# Side-chain swaps in a minibinder against a PadR-family domain protein

The target is the transcription regulator PadR N-terminal domain-containing protein from Gemmatimonadota.

Target sequence: MTDLRLRDFEELVLLSVRLEGDDACGVTIQQVLDLEAGRAVSLGAIYTALDRLARKGLVESWLGEPTPVRGGRRKRHYRITRAGLELLTEVRRTRDRMWHKAGPTGVKQEATR

Starting binder sequence: DYYYYANFLDDEDIELFLEYLSEMRRQGVRPSRESFLRFLRARRGGRSEERIQLLADFAQQALEEDEELEQ

Predicted starting complex, target first:
Amino acid sequence: MTDLRLRDFEELVLLSVRLEGDDACGVTIQQVLDLEAGRAVSLGAIYTALDRLARKGLVESWLGEPTPVRGGRRKRHYRITRAGLELLTEVRRTRDRMWHKAGPTGVKQEATR
Amino acid sequence: DYYYYANFLDDEDIELFLEYLSEMRRQGVRPSRESFLRFLRARRGGRSEERIQLLADFAQQALEEDEELEQ
């Protein structure tokens, strides 16, 4: 547990997997990163990060059903594991605590840099 | 939008890349363009040399982008 570090991009990918649920695959994760995080990221980098998350036990994957389209291939799907969800929850709890100690929202903002 | 590279990779290519990453992890070998080329050439697939080089370019870009994102 204490040896697991969740890097910033890995956190966004893991959040995207959680958000998409049963629909999580490289393409849907890419769309979520673009739409929700403003991150234009290649599929290659996403799959590389997913492989790392899987190695850390934070996601699992399986091959979905073949598509009904001629020549359809099985697409790899991902889901967050219990360990992944616990790590995200811990990260969020820490950040929420720090935001709360900083006081009411909207009073002072960090410069956009 | 003119994305030739986005139309090059099908689901089979992605699975091949993921299989490669898994094998490198099992062996404790650092992924690289050159090791992916060796992986591709060791497999029976009927892929042209042009296709093999394009897949290696994809892997190189993926690995470089991933490293940059992790900084």

All structures here are computed, and the effect of each swap is inferred from those predictions rather than measured.

## Trial 1: A62I

A62I is predicted to weaken binding greatly relative to the starting design, which is the first reference. Binder Ala62, in helix 4, rests against target Gly44, and with isoleucine there the complex cannot be modelled reliably. Glycine lets a neighbouring helix come very close, so a branched side chain probably has no room.

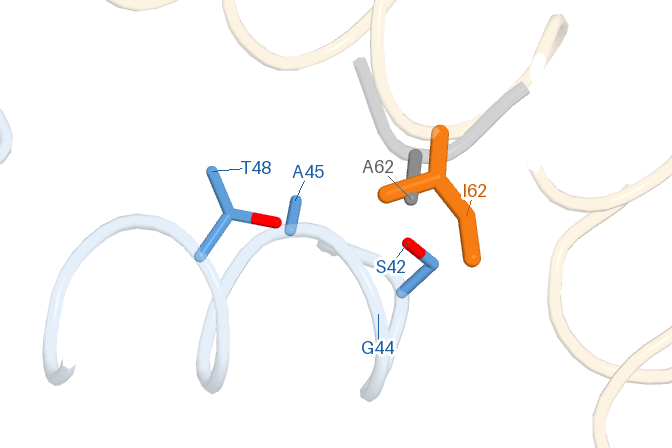
The A62I swap with target Ser42, Gly44, Ala45 and Thr48; in close-ups, the old side chain is gray, the new one orange and target residues blue. Only one of the repeated predictions is pictured each time, with dashes for its possible hydrogen bonds; the discussion ignores those that don't recur across predictions.

## Trial 2: E15Q

With E15Q, computed binding goes down. Binder Glu15, in helix 2, lies against target Leu63 and Arg76 and forms a salt bridge with the arginine. Glutamine is similar in size but neutral, and it only grazes both residues. A new hydrogen bond from binder Tyr3 to target Asp34 does not compensate, which suggests that the charge at position 15 matters.

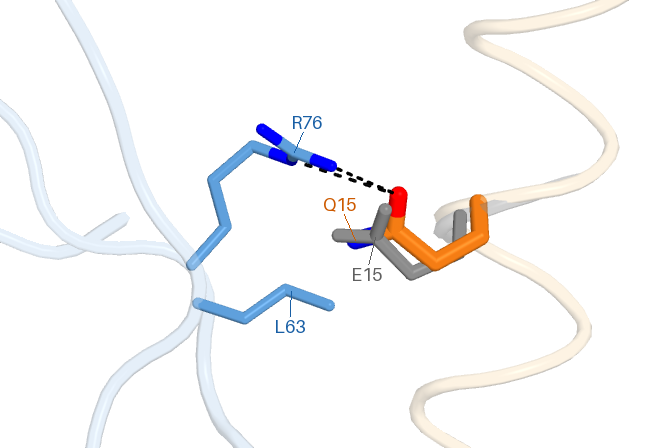
The E15Q swap beside target Leu63 and Arg76.

## Trial 3: E15D

E15D brings a large predicted loss. The binder has no dependable placement, so no contacts can be assigned to Asp15. Aspartate keeps the negative charge but is one carbon shorter, implying that glutamate's reach toward target Arg76 and Leu63 is also needed.

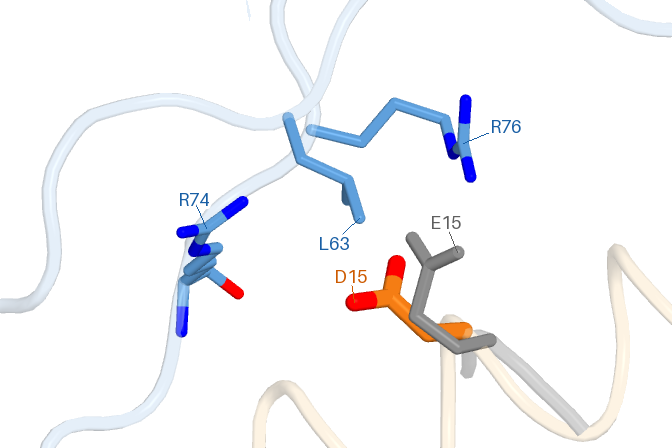
The E15D swap with target Leu63, Arg74 and Arg76.

## Trial 4: Y3D

Y3D is predicted to strengthen binding. Tyr3, in the binder's N-terminal loop, has no consistent contact with the target. Asp3 hydrogen-bonds to target Gln30 and to the backbone of Leu43, and it also touches Ser42. A short carboxylate is a good hydrogen-bond acceptor and plausibly anchors the loop at this polar site. The variant becomes the reference.

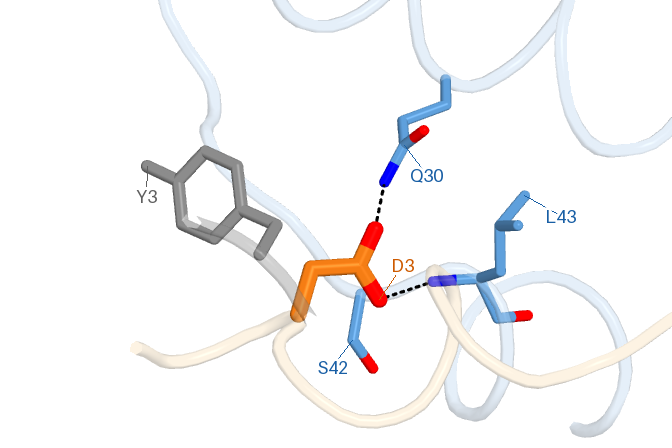
The Y3D swap with target Gln30, Ser42 and Leu43, the old binder overlaid on the new pose.

## Trial 5: Y2I + E70W

The predicted effect of Y2I + E70W is strongly negative. In the binder's loop, Ile2 keeps the contacts of Tyr2 with target Ala40, Val41 and Ser42, while Asp3 shifts its packing from Ser42 to Leu43. At the end of helix 4, binder Glu70 has salt bridges to target Arg7 and Arg52 and a backbone hydrogen bond to Arg7, whereas Trp70 makes no lasting contact. That loss is the more obvious explanation, but neither swap is tested alone.

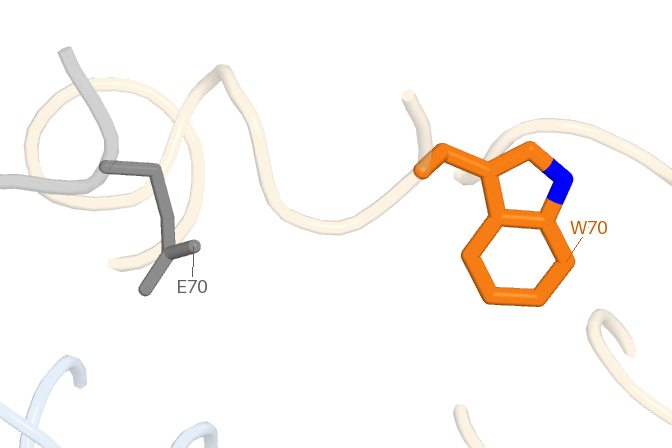
The E70W swap, the old binder overlaid on the new pose, with no target residue near enough to draw.

## Trial 6: D11K + E15D

D11K + E15D is expected to hurt considerably. Binder Asp11, in helix 2, touches target Arg73 and forms a salt bridge with Lys75, and the variant cannot be positioned with confidence. Lysine would bring a positive charge to an already basic loop. However, E15D causes a large predicted loss by itself, so the share due to D11K is unknown.

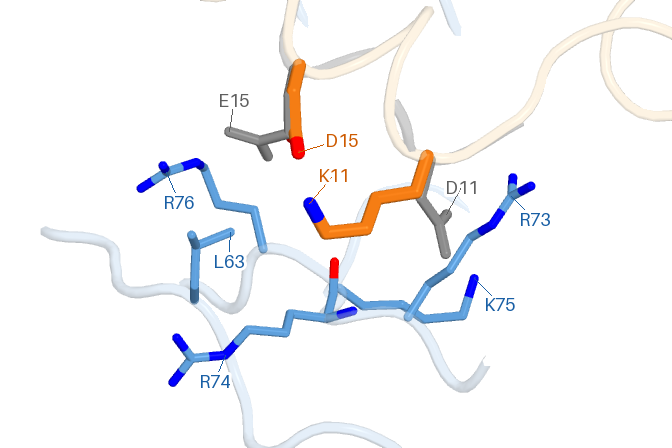
The D11K + E15D swaps with target Leu63, Arg73, Arg74, Lys75 and Arg76, the variant overlaid on the earlier design's pose.

## Trial 7: E15T + A62Q

Computed binding falls sharply with E15T + A62Q. No trustworthy complex emerges. Threonine lacks the charge and length that binder Glu15 offers target Arg76, and glutamine adds bulk where binder Ala62 meets target Gly44. Either could be responsible.

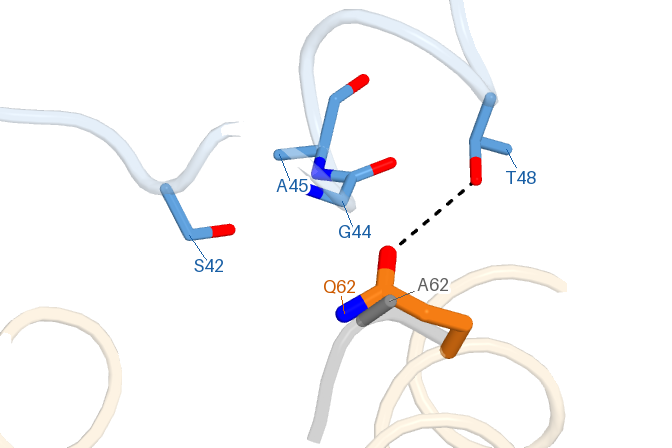
The A62Q swap with target Ser42, Gly44, Ala45 and Thr48.

## Trial 8: L18Y

L18Y is predicted to weaken binding substantially. Binder Leu18, in helix 2, sits against the ring of target Tyr47, while the placement of the tyrosine variant is uncertain. Leucine offers a compact nonpolar surface, and a longer, rigid side chain with a hydroxyl may not fit the same space.

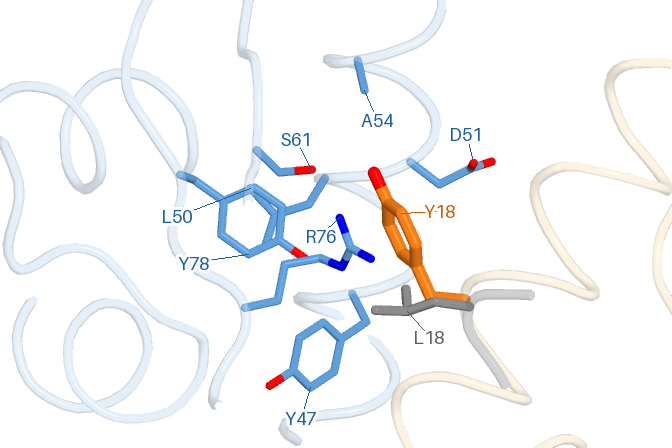
The L18Y swap with target Tyr47, Leu50, Asp51, Ala54, Ser61, Arg76 and Tyr78.

## Trial 9: D11L + L21S

A large predicted loss follows D11L + L21S. The binder again lacks a well-defined position. Leucine cannot reproduce the salt bridge from binder Asp11 to target Lys75, and serine offers much less surface than binder Leu21 presents to target Asp51. The effects of these two helix 2 swaps cannot be separated.

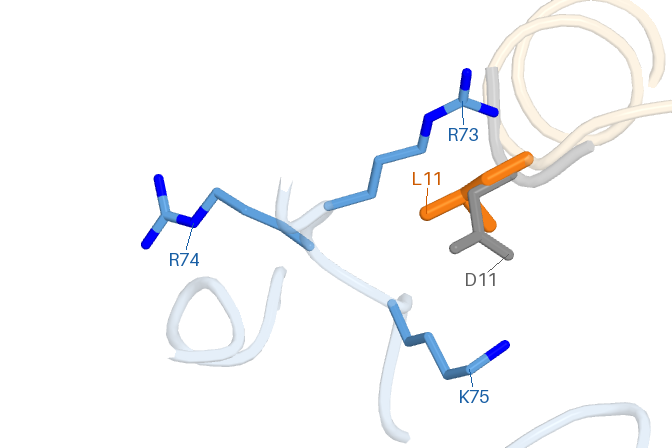
The D11L swap with target Arg73, Arg74 and Lys75, the variant overlaid on the earlier design's pose.

## Trial 10: F58H

F58H is expected to hurt badly. Binder Phe58, in helix 4, covers target Gly44, but the smaller, more polar histidine has no stable contact. Binder Asp3 also loses its interactions with target Gln30, Ser42 and Leu43. The phenyl ring may therefore both cover the exposed glycine and help hold the N-terminal loop in place.

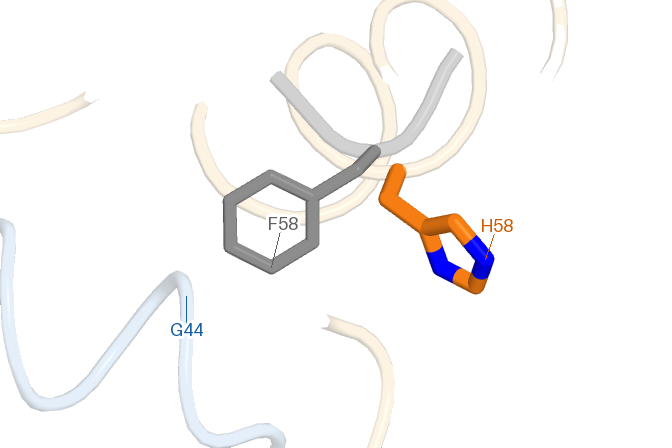
The F58H swap beside target Gly44.

## Trial 11: R25H

Computed binding goes up with R25H. Binder Arg25, in helix 2, forms a salt bridge with target Asp51 but also lies against the positively charged Arg55. His25 gives up the bridge and keeps the Arg55 contact. Since histidine is mostly neutral, relief of repulsion may outweigh the lost ion pair. The reference now carries Y3D + R25H.

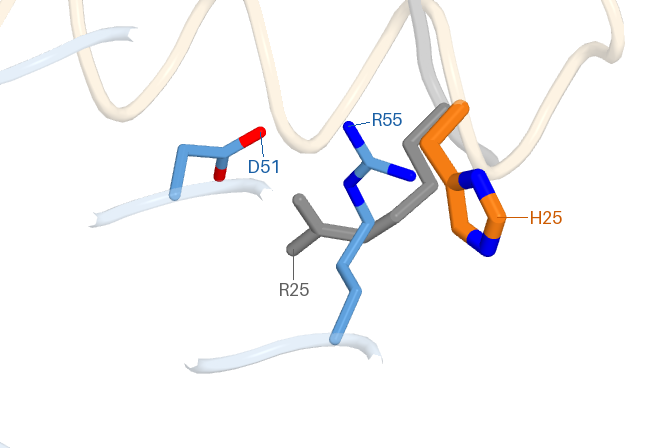
The R25H swap with target Asp51 and Arg55.

## Trial 12: E15M

For E15M, the predicted effect is large and negative. Binder Met15 still contacts target Leu63 and Arg76 but cannot form a salt bridge, and binder Ala6 loses touch with target Leu43. Together with the glutamine and aspartate variants, this suggests that position 15 needs both length and negative charge.

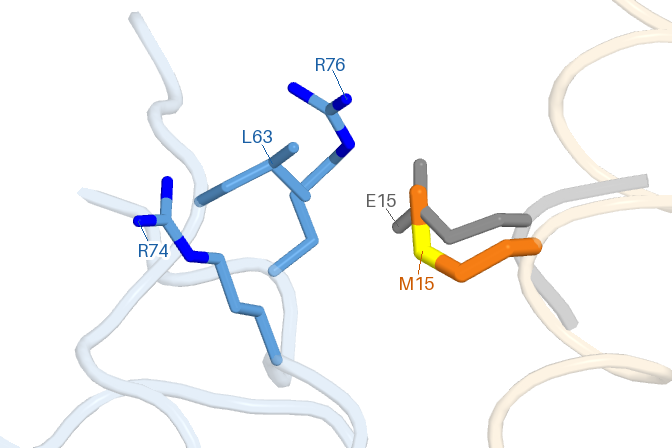
The E15M swap with target Leu63, Arg74 and Arg76.

## Trial 13: L69V

L69V is predicted to weaken binding markedly. Leu69, in binder helix 4, meets target Phe9, and so does Val69, so the contacts alone do not explain the result. Valine is shorter and less favourable in helices, and it may cover the ring less fully or loosen the helix end.

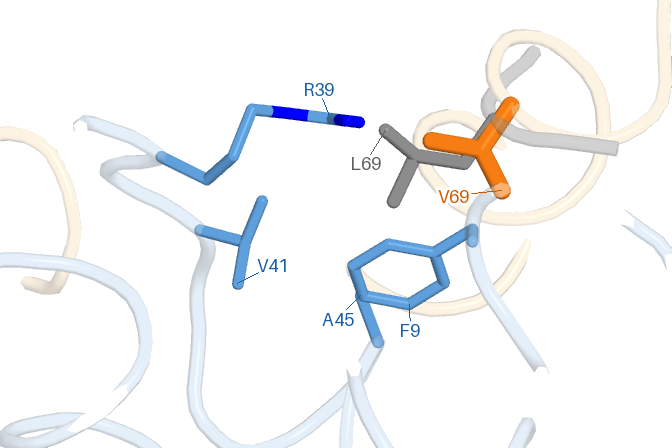
The L69V swap with target Phe9, Arg39, Val41 and Ala45.

## Trial 14: E12D

E12D leaves computed binding essentially unchanged. Binder Glu12, in helix 2, forms a salt bridge with target Arg73, which Asp12 retains while also resting against the arginine. Arg73 lies in a loop and can probably adjust to either acid. The reference keeps Glu12.

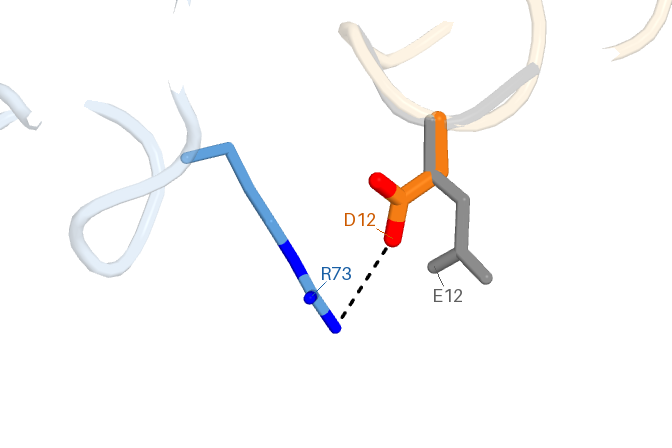
The E12D swap beside target Arg73.

## Trial 15: H25Y

The predicted effect of H25Y is about neutral. Both binder side chains lie against target Arg55. Their similar performance fits the idea that an uncharged ring suits this arginine better than another positive charge does. His25 stays in the reference.

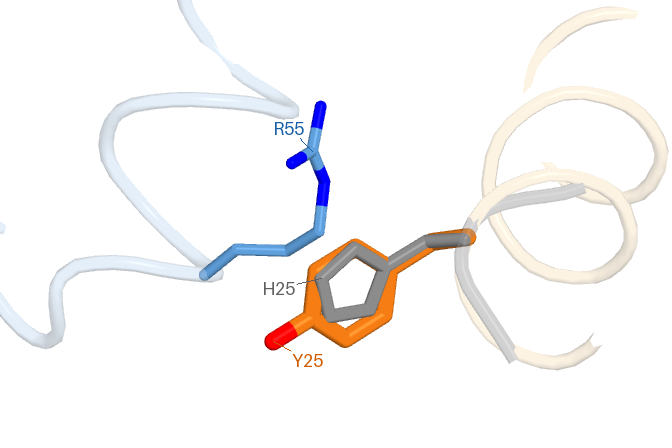
The H25Y swap beside target Arg55.

## Trial 16: I14Q

I14Q produces a large predicted loss. Binder Ile14, in helix 2, makes a nonpolar contact with target Tyr47. Gln14 still touches that residue and adds a hydrogen bond to it. The new bond apparently cannot replace hydrophobic packing, perhaps because burying an amide costs its interactions with water.

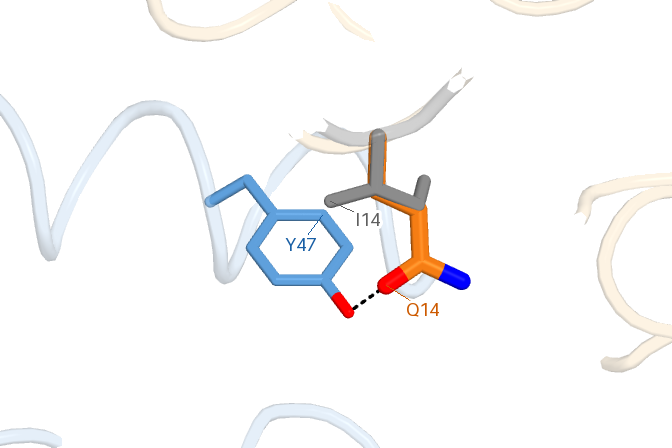
The I14Q swap beside target Tyr47.

## Trial 17: A62M

With A62M, computed binding drops steeply. The close contact between binder Ala62 and target Gly44 gives way to a complex that cannot be reliably modelled. Flexible, unbranched methionine thus fares poorly just as isoleucine does, pointing to size as the likely limit.

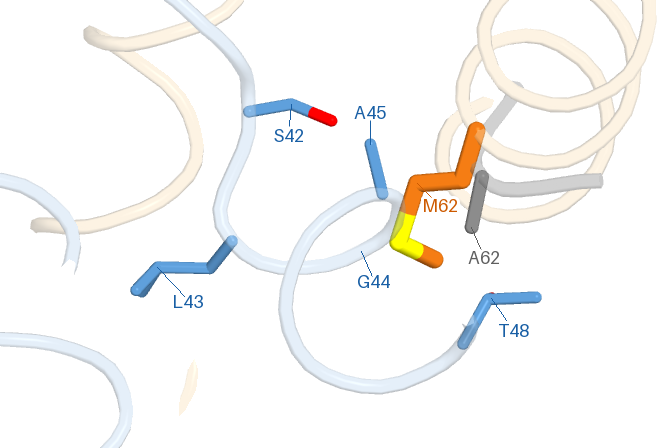
The A62M swap with target Ser42, Leu43, Gly44, Ala45 and Thr48.

## Trial 18: Y20F + E70M

Y20F + E70M is expected to help. Neither tyrosine nor phenylalanine at binder position 20, in helix 2, has a persistent target contact. Binder Glu70 forms salt bridges with target Arg7 and Arg52 but sits close to the like-charged Glu10. Met70 loses the bridges, stays against all three residues and has a backbone hydrogen bond to Arg7.

A neutral, flexible chain may avoid the repulsion while fitting where bulky tryptophan does not. Phe20 could also contribute through the binder's own fold, so neither swap can take sole credit. Both are carried forward.

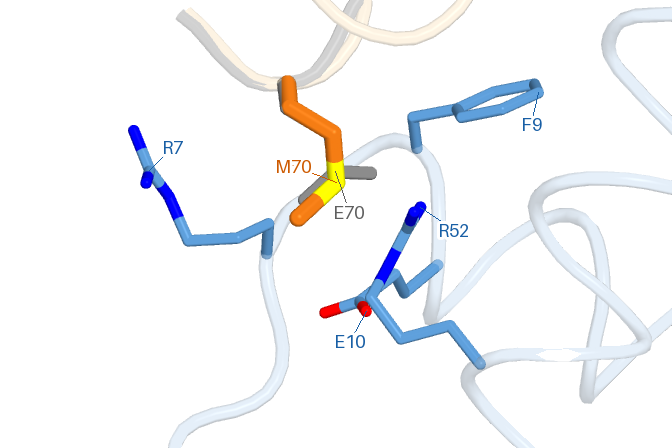
The E70M swap with target Arg7, Phe9, Glu10 and Arg52.

## Final design

The best design carries Y3D + Y20F + R25H + E70M. It is predicted to bind far more strongly than the starting design, and its interface is modelled with confidence.

Final binder sequence: DYDYYANFLDDEDIELFLEFLSEMHRQGVRPSRESFLRFLRARRGGRSEERIQLLADFAQQALEEDEELMQ

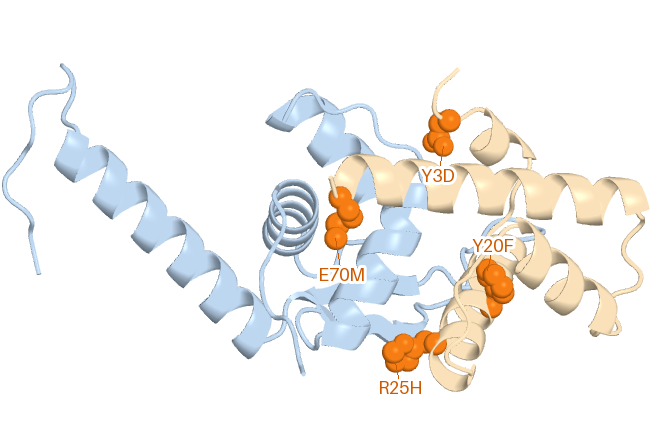
The whole final complex, with the target pale blue, the binder pale orange and side chains that differ from the start as orange spheres.

## What the target wants from a binder

The predictions favor a close, nonpolar fit along the target helix bearing Gly44 and Tyr47. Gly44 is best met by alanine at binder position 62 and phenylalanine at 58, and Tyr47 by the aliphatic Ile14 and Leu18. Nearby, target Phe9 prefers leucine to valine at binder position 69.

Around this core, the models favor well-placed acids. Binder Glu15 appears to need both charge and reach for target Arg76, whereas either acid serves at position 12 opposite Arg73. Binder Asp3 adds hydrogen bonds to target Gln30 and the Leu43 backbone. The final model also pairs binder Asp10 with target Arg73, Asp11 with Lys75 and Asp66 with Arg52, and binder Glu65 hydrogen-bonds to target Ser42, although none of these is tested alone.

Where the target presents mixed charges, neutral side chains appear preferable: histidine or tyrosine at binder position 25 and, tentatively, methionine at 70. The predictions argue against added bulk at 62, tyrosine at 18, polar replacements at 14 or 58, a shorter or uncharged residue at 15, and salt bridges that bring a like charge close by.